Nanobody side chains at an aromatic, acidic site on TBL1XR1

This site on TBL1XR1 posed a mixed chemical problem: aromatic rings, which favor close nonpolar contact, lay among carboxylates, which are costly to bury without a polar partner. All structures and binding effects described here were computed, not measured.

Target sequence: MCIHNEVNAIKWDPTGSLLASCSDDMTLKIWSMKQDTCVHDLQAHSKEIYTIKWSPTGPGTNNPNANLMLASASFDSTVRLWDVERGVCIHTLTRHQEPVYSVAFSPDGRHLASGSFDKCVHIWNTQTGVLVHSYRGTGGIFEVCWNATGDKVGASASDGSVCVLDLRK

Starting nanobody: QVQLVESGGGLVQSGDSLRLSCTASGRLSRNSVMGWYRQAPGKRRELVADIPSEEYTHYADSVKGRFTISRDNTKDTVYLQMNSLKPEDTAVYYCNAWDPKTKQHYWGKGTQVTVSS

In silico complex, binder last:
């Protein structure tokens, strides 16, 4: 199996049995180490994908009762959530107005944070695909991350600002 | 290893124009966010403009309408056209690139711009 364009990221799932790759050809590929093959080759987005993340869920994780998901963020300004076993898109998250550079799952996998140079951080419910919170900053968002308890999101921005979003309610 | 080299700085009078250039060498991803920052003596480094792609540009309020950022991806070069310069624009101007693949920031060494009244 050959990747015909530049691979932008690769990521192991939480258990180390699957490898995800994303490429300038707008595809996501999922490789099985047990089957030694590509098990899903997804036409995932309409522009380049630079960021992929696995949910911290499924058997062998601290969240074993939730299904394993993959998040992909694209220059098409969307984020997609994928059911990894079935190889299908569960949700397409469309609120950002510029390319999405960063996504991160909360520690329990129930929320996803996304950041873009549209200056916004959006927080999504991963089960429903519904937008839960939005924050509009002063600079383009480079990266987002969750604290260990999952009640705060940090974001770094191009104007040198760092913000902490408190999600307790 | 990516290196950024700025050029085009200098001493000018109020109302003049300058064009800064920054060329990247090494393996910088084509969709890297490039930008210009400046630091005046005794002040913090501040964002002047960034250009995540040829389609999207962002400017600090203090330079909107006077400065224009652009890029030529075939030359890995970002430009800053600075018109109607004011003494307040006096600073060292730094080029920055952020590579979305590696999450690495790269900085140039800076070029001095001095605007006399």
């Amino acid at each position: 199996m050959c990747i015909h364009n530049e691979v932008n990221a690769i990521k192991w799932d939480p258990t180390g049995s699957l490898l995800a790759s994303c490429s300038d050809d707008m595809t996501l590929k999922i490789w099985s180490m047990k089957q030694d093959t590509c098990v899903h080759d997804l036409q995932a987005h309409s522009k380049e994908i630079y960021t992929i993340k696995w949910s911290p869920t499924g058997p062998g994780t601290n969240n074993p009762n939730a299904n394993l998901m993959l998040a992909s963020a694209s220059f098409d300004s969307t984020v997609r959530l994928w059911d990894v076993e079935r190889g299908v898109c569960i949700h397409t998250l469309t609120r950002h107005q510029e390319p999405v550079y960063s996504v991160a799952f909360s520690p329990d996998g129930r929320h996803l944070a996304s950041g873009s140079f549209d200056k916004c951080v959006h927080i999504w419910n991963t089960q429903t695909g519904v937008l839960v919170h939005s924050y509009r900053g002063t600079g383009g968002i480079f990266e987002v991350c969750w604290n260990a308890t999952g009640d705060k999101v940090g974001a770094s921005a191009s104007d040198g600002s760092v913000c902490v979003l408190d999600l307790r309610k | 290893q990516v290196q950024l080299v700025e050029s085009g700085g200098g001493l000018v009078q109020s109302g003049d124009s300058l064009r800064l250039s920054c060329t990247a060498s090494g393996r910088l991803s084509r969709n890297s966010v490039m930008g210009w920052y400046r630091q005046a003596p005794g002040k913090r480094r501040e964002l002047v403009a960034d250009i995540p792609s040829e389609e999207y540009t962002h400017y600090a309020d203090s330079v909107k309408g006077r400065f224009t950022i652009s890029r030529d991806n075939t030359k890995d070069t970002v430009y800053l056209q600075m018109n109607s310069l004011k003494p307040e624009d006096t600073a060292v101007y730094y080029c920055n690139a952020w590579d979305p693949k590696t999450k690495q920031h790269y900085w140039g060494k800076g070029t001095q711009v001095t605007v006399s009244s």

Numbering runs sequentially along each chain, without an antibody scheme. Swaps are always in the nanobody, and the residues they contact are the target's. Each candidate was built on and compared with the best design so far, called the reference.

1. P52V/H105R replaced a CDR2 proline resting on the target's F117 and a CDR3 histidine resting on F142. The predicted effect on binding was favorable, and this became the reference. Valine still met F117, while arginine kept F142 and hydrogen-bonded to the S158 backbone. That extra reach may have helped, but the swaps were not tested apart.

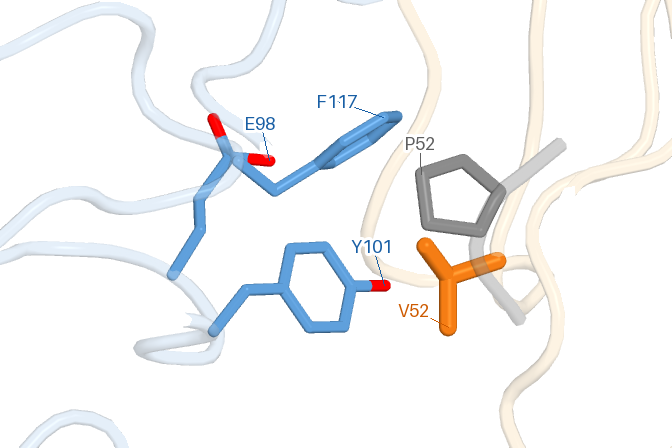
P52V beside the target's E98, Y101 and F117, with the old side chain gray, the new one orange and target residues blue. Throughout, dashed lines are the polar contacts of just the one model drawn; only those that persist from model to model count as bonds in the text.

2. W98Y/K101S altered CDR3, where tryptophan lay against the target's Y101 and F142, and lysine paired with E6 and touched N8 and Y50. The model made this a downgrade to binding. Tyrosine held only F142 and serine only Y50, so lost aromatic contact and a lost salt bridge were both plausible causes.

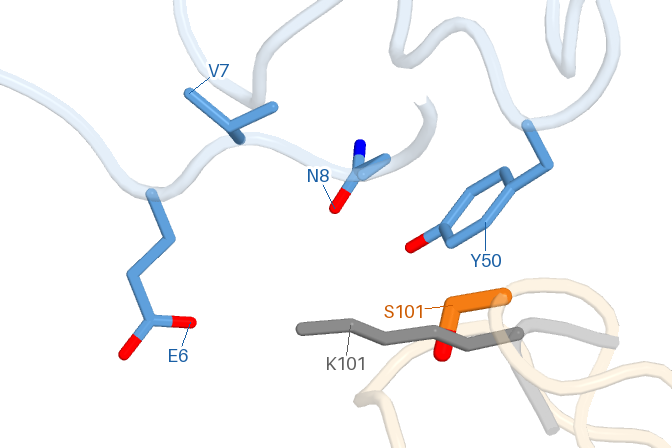
K101S with the target's E6, N8 and Y50.

3. S29G/Y56F/H58F changed a CDR1 serine on the target's Y50, a CDR2 tyrosine across E98, P99 and F117, and a histidine hydrogen-bonded to E98 and the F117 backbone. Against the target, this form was predicted to perform far worse than the reference. No reliable binding geometry emerged. Phenylalanine could not make the histidine's hydrogen bonds, which offered one possible explanation.

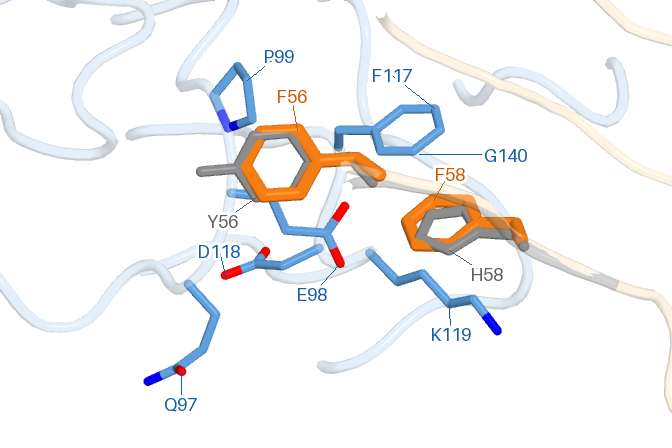
Y56F/H58F with the target's E98, P99, F117 and K119.

4. N31Y/V52Y/H58T replaced that histidine again, along with the valine on F117 and a CDR1 asparagine that hydrogen-bonded to the target's E48 and touched F75. With these swaps, the modelled complex seemed far more loosely bound, and the nanobody could not be placed with confidence. Two added rings may have crowded the interface, or threonine may have fallen short of the histidine's partners.

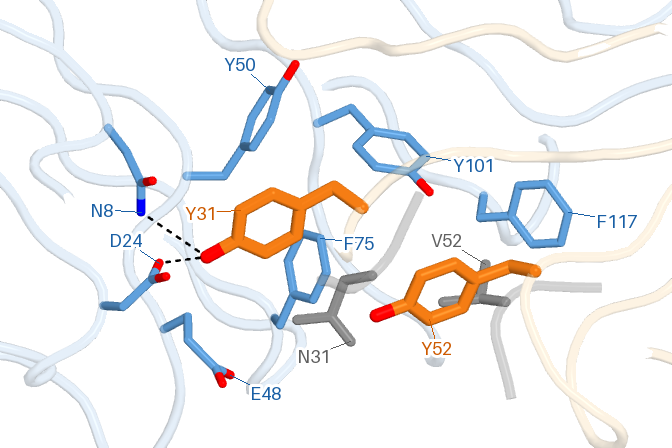
N31Y/V52Y with the target's E48, Y50, F75 and F117.

5. N31G removed the asparagine side chain that met E48 and F75. Following this swap, the target was expected to be bound better, and the candidate became the reference. The glycine backbone hydrogen-bonded to the target's Y50 and Y101, although the neighboring nanobody R30 lost a salt bridge to D24. Without a side chain, the loop probably settled more easily against the two tyrosines.

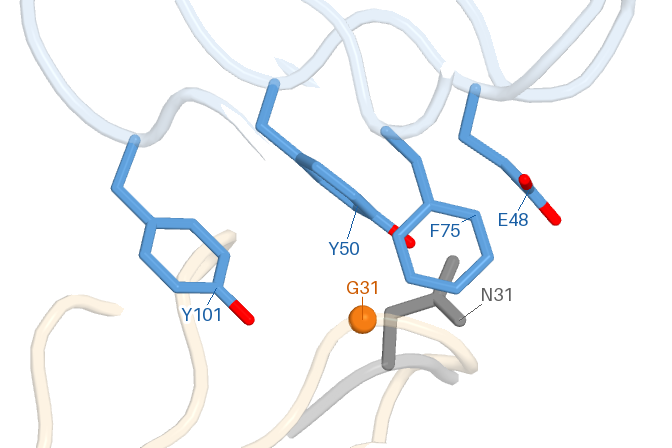
N31G with the target's E48, Y50, F75 and Y101.

6. S29T/G31L/V52I enlarged the serine on Y50, the glycine bonded to Y50 and Y101, and the valine on F75 and F117. The computed effect on binding was unfavorable. Leucine lay against E48, Y50 and F75, and isoleucine added P99 and Y101, but threonine only grazed Y50 and the backbone bond from position 31 to Y50 disappeared. The extra nonpolar contact apparently did not repay those losses.

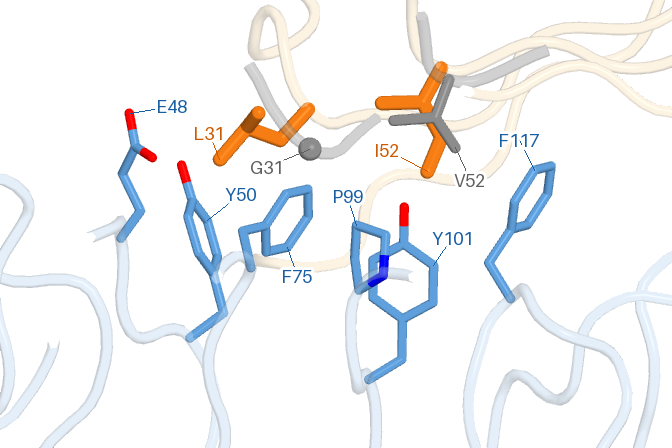
G31L/V52I with the target's Y50, F75, Y101 and F117.

7. T57P/K103R/R105W replaced a CDR2 threonine skimming F117, a CDR3 lysine skimming the target's Y101, and the arginine bonded to the S158 backbone. This was a predicted upgrade to binding, and all three swaps were carried forward. The new R103 paired with E143 and hydrogen-bonded to the backbones of Y101 and F142, as a guanidinium with several donors can. Tryptophan covered F142 and S158, proline made no lasting contact, and the nanobody's framework Y37 gained D159 and G160. Both CDR3 swaps looked useful, though neither was isolated.

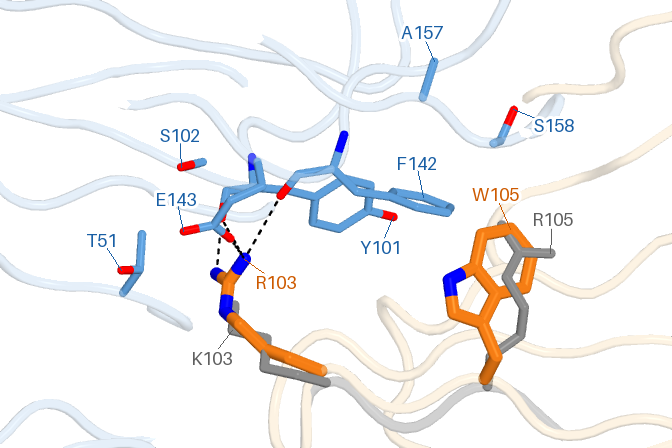
K103R/R105W with the target's Y101, F142, E143 and S158.

8. V52I/Y56F/K101N changed the valine on P99 and F117, the tyrosine on E98, P99 and F117, and the lysine paired with the target's E6 and D24. The candidate performed worse than the reference in the prediction. Isoleucine added F75 and Y101, phenylalanine kept the tyrosine's partners, and asparagine hydrogen-bonded to N8 but gave up both salt bridges. The missing charge was the likeliest cost.

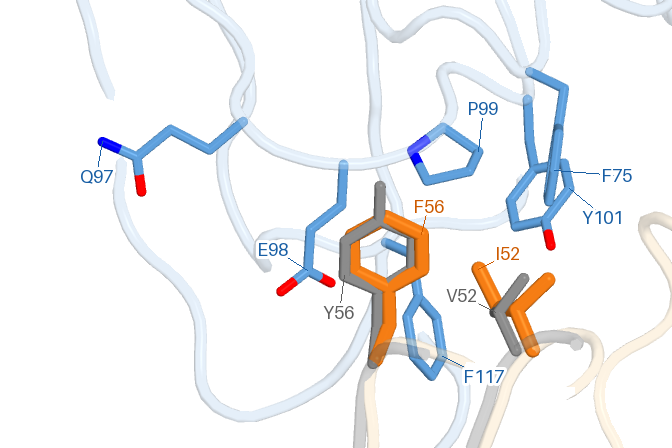
V52I/Y56F with the target's F75, E98, P99 and F117.

9. I51V shortened a CDR2 isoleucine in only marginal contact with F117. The modelled complex seemed about as tightly bound, and the reference stood. Valine was equally peripheral, so the missing carbon probably mattered little to the interface.

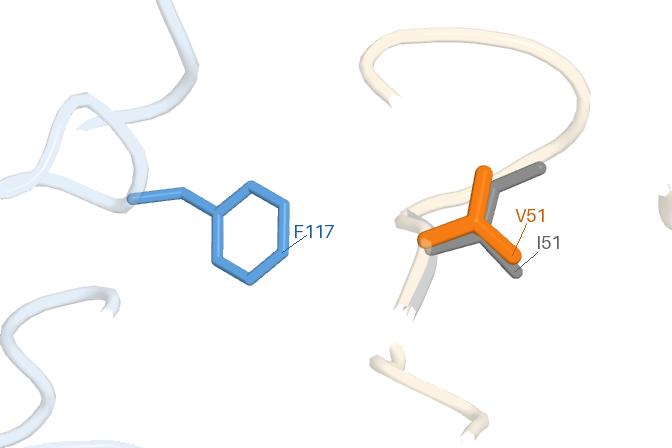
I51V with the target's F117.

10. W98Y, this time alone, replaced the tryptophan spanning the target's Y101 and F142. The target was then expected to be bound worse than by the reference. Tyrosine reached only F142, the nanobody's R103 lost its links to E143 and the Y101 backbone, and its Y37 lost the bond to G160. The larger indole seemed both to bridge two target rings and to support nearby polar contacts.

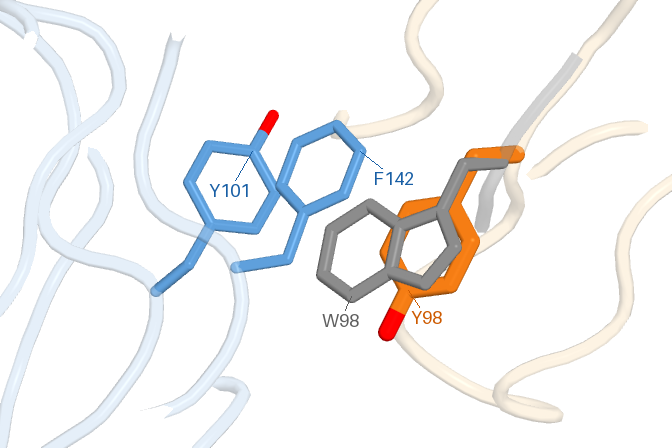
W98Y with the target's Y101 and F142.

11. S29V/I51V/P100L changed the serine on Y50, the isoleucine near F117, and a CDR3 proline against the target's Y50 and Y101. The predicted effect on binding was unfavorable. Each new residue kept the same partners, but the nanobody's G31 lost its backbone bond to Y50. Since I51V alone had been neutral, suspicion fell on the other two swaps, both of which bordered that tyrosine.

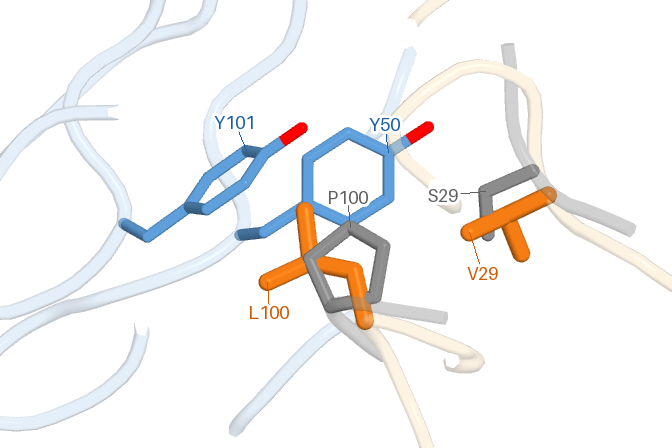
S29V/P100L with the target's Y50 and Y101.

12. G31L/V33L replaced the glycine bonded to Y50 and Y101 and a CDR1 valine nestled among the target's Y101, F117 and F142. This was a large computed downgrade to binding, with no dependable model of the complex. G31L had still allowed docking in candidate 6, which suggested that leucine at 33, alone or in combination, overfilled the space between the rings.

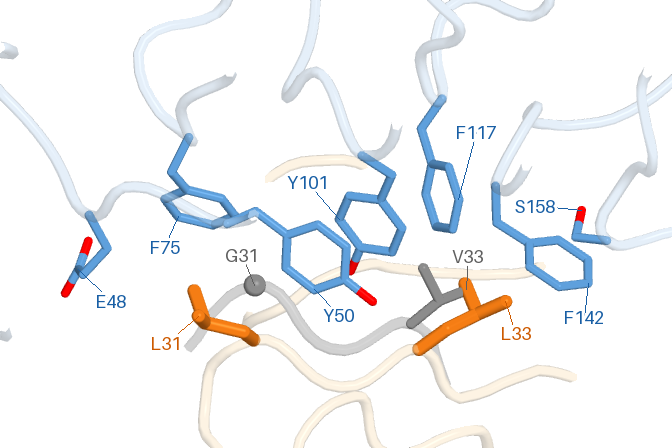
G31L/V33L with the target's Y50, Y101, F117 and F142.

13. S29I/R30H/S53L changed the serine on Y50, a CDR2 serine brushing F75, and an arginine that paired with the target's E48 and touched F75, despite the like charge of nearby K47. This form was predicted to perform far worse than the reference. Isoleucine kept Y50 and leucine met P99, but histidine offered E48 only a hydrogen bond. The nanobody's G31 also lost its bond to Y50, and its Y37 lost D159 and G160. Weaker charge pairing and a shifted fit may both have contributed.

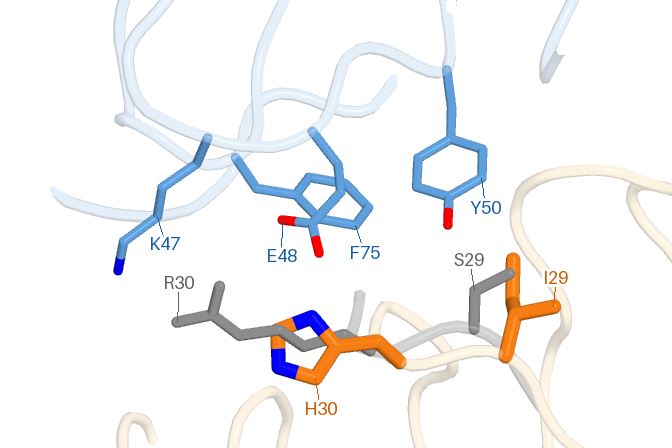
S29I/R30H with the target's K47, E48, Y50 and F75.

14. R30K/Y56F replaced the arginine on E48 and F75 and the tyrosine on E98, P99 and F117. The computed complex seemed just as tightly bound, so the reference was unchanged. Lysine preserved the E48 salt bridge, and phenylalanine kept all the tyrosine's partners. Charge at 30 and a ring at 56 appeared sufficient, making Y56F an unlikely culprit in candidates 3 and 8.

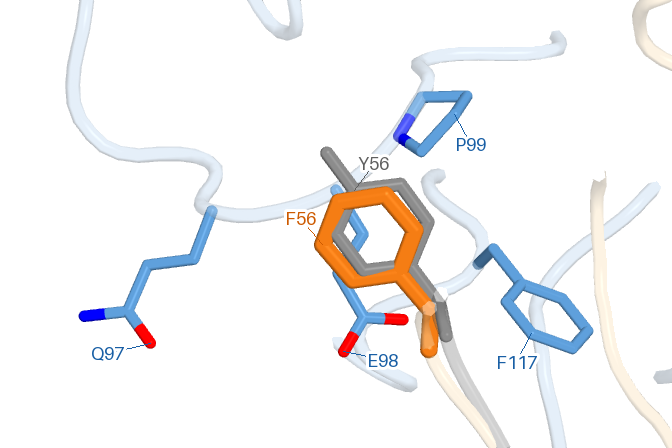
Y56F with the target's E98, P99 and F117.

15. D50N/W98R replaced a CDR2 aspartate that touched F117 and hydrogen-bonded to S158, together with the tryptophan on the target's Y101 and F142. Following these swaps, predicted binding was worse than for the reference. Asparagine kept the aspartate's contacts, whereas arginine held only F142, and the nanobody's Y37 lost D159 and G160. The resemblance to W98Y pointed toward the missing indole.

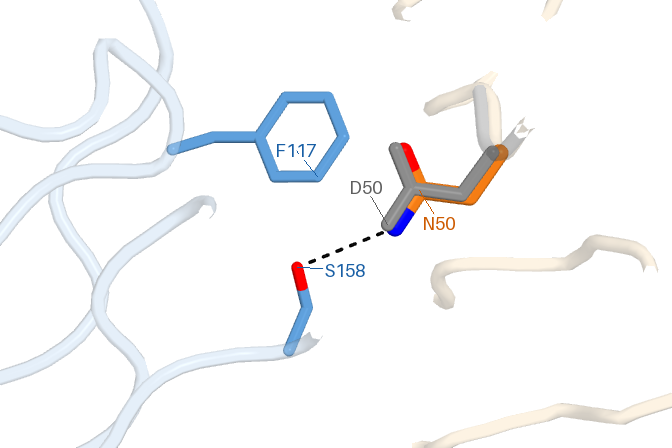
D50N with the target's F117 and S158.

16. G31Q/Y56R/R103L replaced the glycine bonded to Y50 and Y101, the tyrosine on E98, P99 and F117, and the arginine tied to E143 and the target backbone. The predicted effect on binding was strongly unfavorable, and no convincing arrangement of the two proteins was found. Leucine could not supply the arginine's polar bonds, but added bulk at 31 or the lost ring at 56 could also have been responsible.

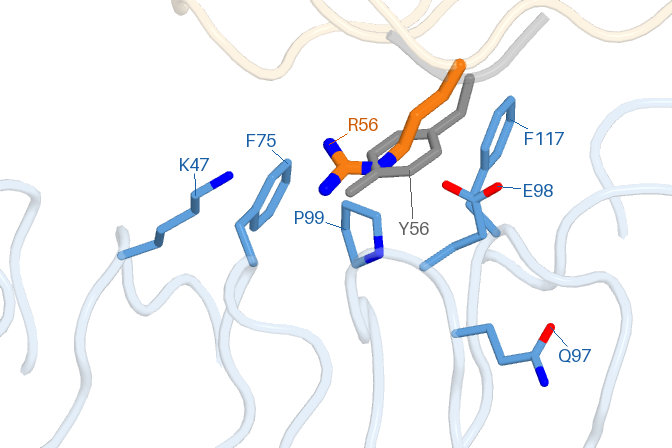
Y56R with the target's F75, E98, P99 and F117.

The best design overall was candidate 7, carrying N31G/P52V/T57P/K103R/H105W relative to the start. It was predicted to bind far better than the starting nanobody, with a confidently modelled interface.

Final nanobody: QVQLVESGGGLVQSGDSLRLSCTASGRLSRGSVMGWYRQAPGKRRELVADIVSEEYPHYADSVKGRFTISRDNTKDTVYLQMNSLKPEDTAVYYCNAWDPKTRQWYWGKGTQVTVSS

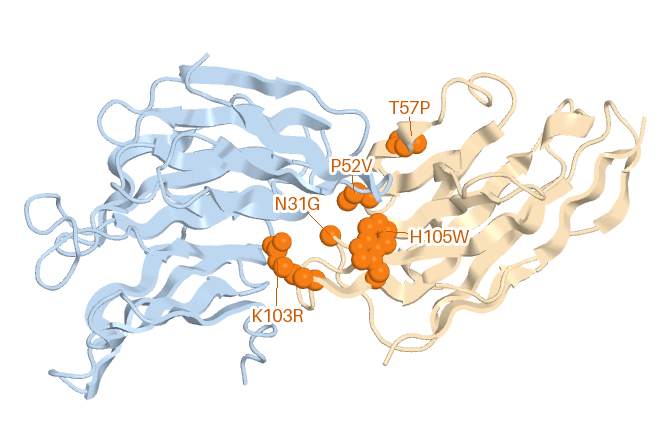
The whole final complex, with the target pale blue, the nanobody pale orange and side chains that differ from the start as orange spheres.

The predictions favored close, well-sized contact with the target's aromatic rings. In the nanobody, that meant tryptophan at 98 across Y101 and F142, and glycine at 31, leaving its backbone to bond with Y50 and Y101. These two preferences rested on single swaps. Combined swaps suggested keeping valines at 33 and 52 against F117, proline at 100 on the two tyrosines, an aromatic ring at 56 and tryptophan at 105 over F142.

Around those rings, the models favored positive side chains facing the target's acids: arginine or lysine at 30 for E48, lysine at 101 for E6 and D24, and arginine at 103 for E143. Histidine at 58 and framework tyrosine at 37 supplied hydrogen bonds to E98 and the S158 and G160 backbones. The changes to avoid, on these predictions, were added bulk at 29, 31, 33 and 52, replacement of the indole at 98, and loss of those charges or the histidine, though most were tested only alongside other swaps.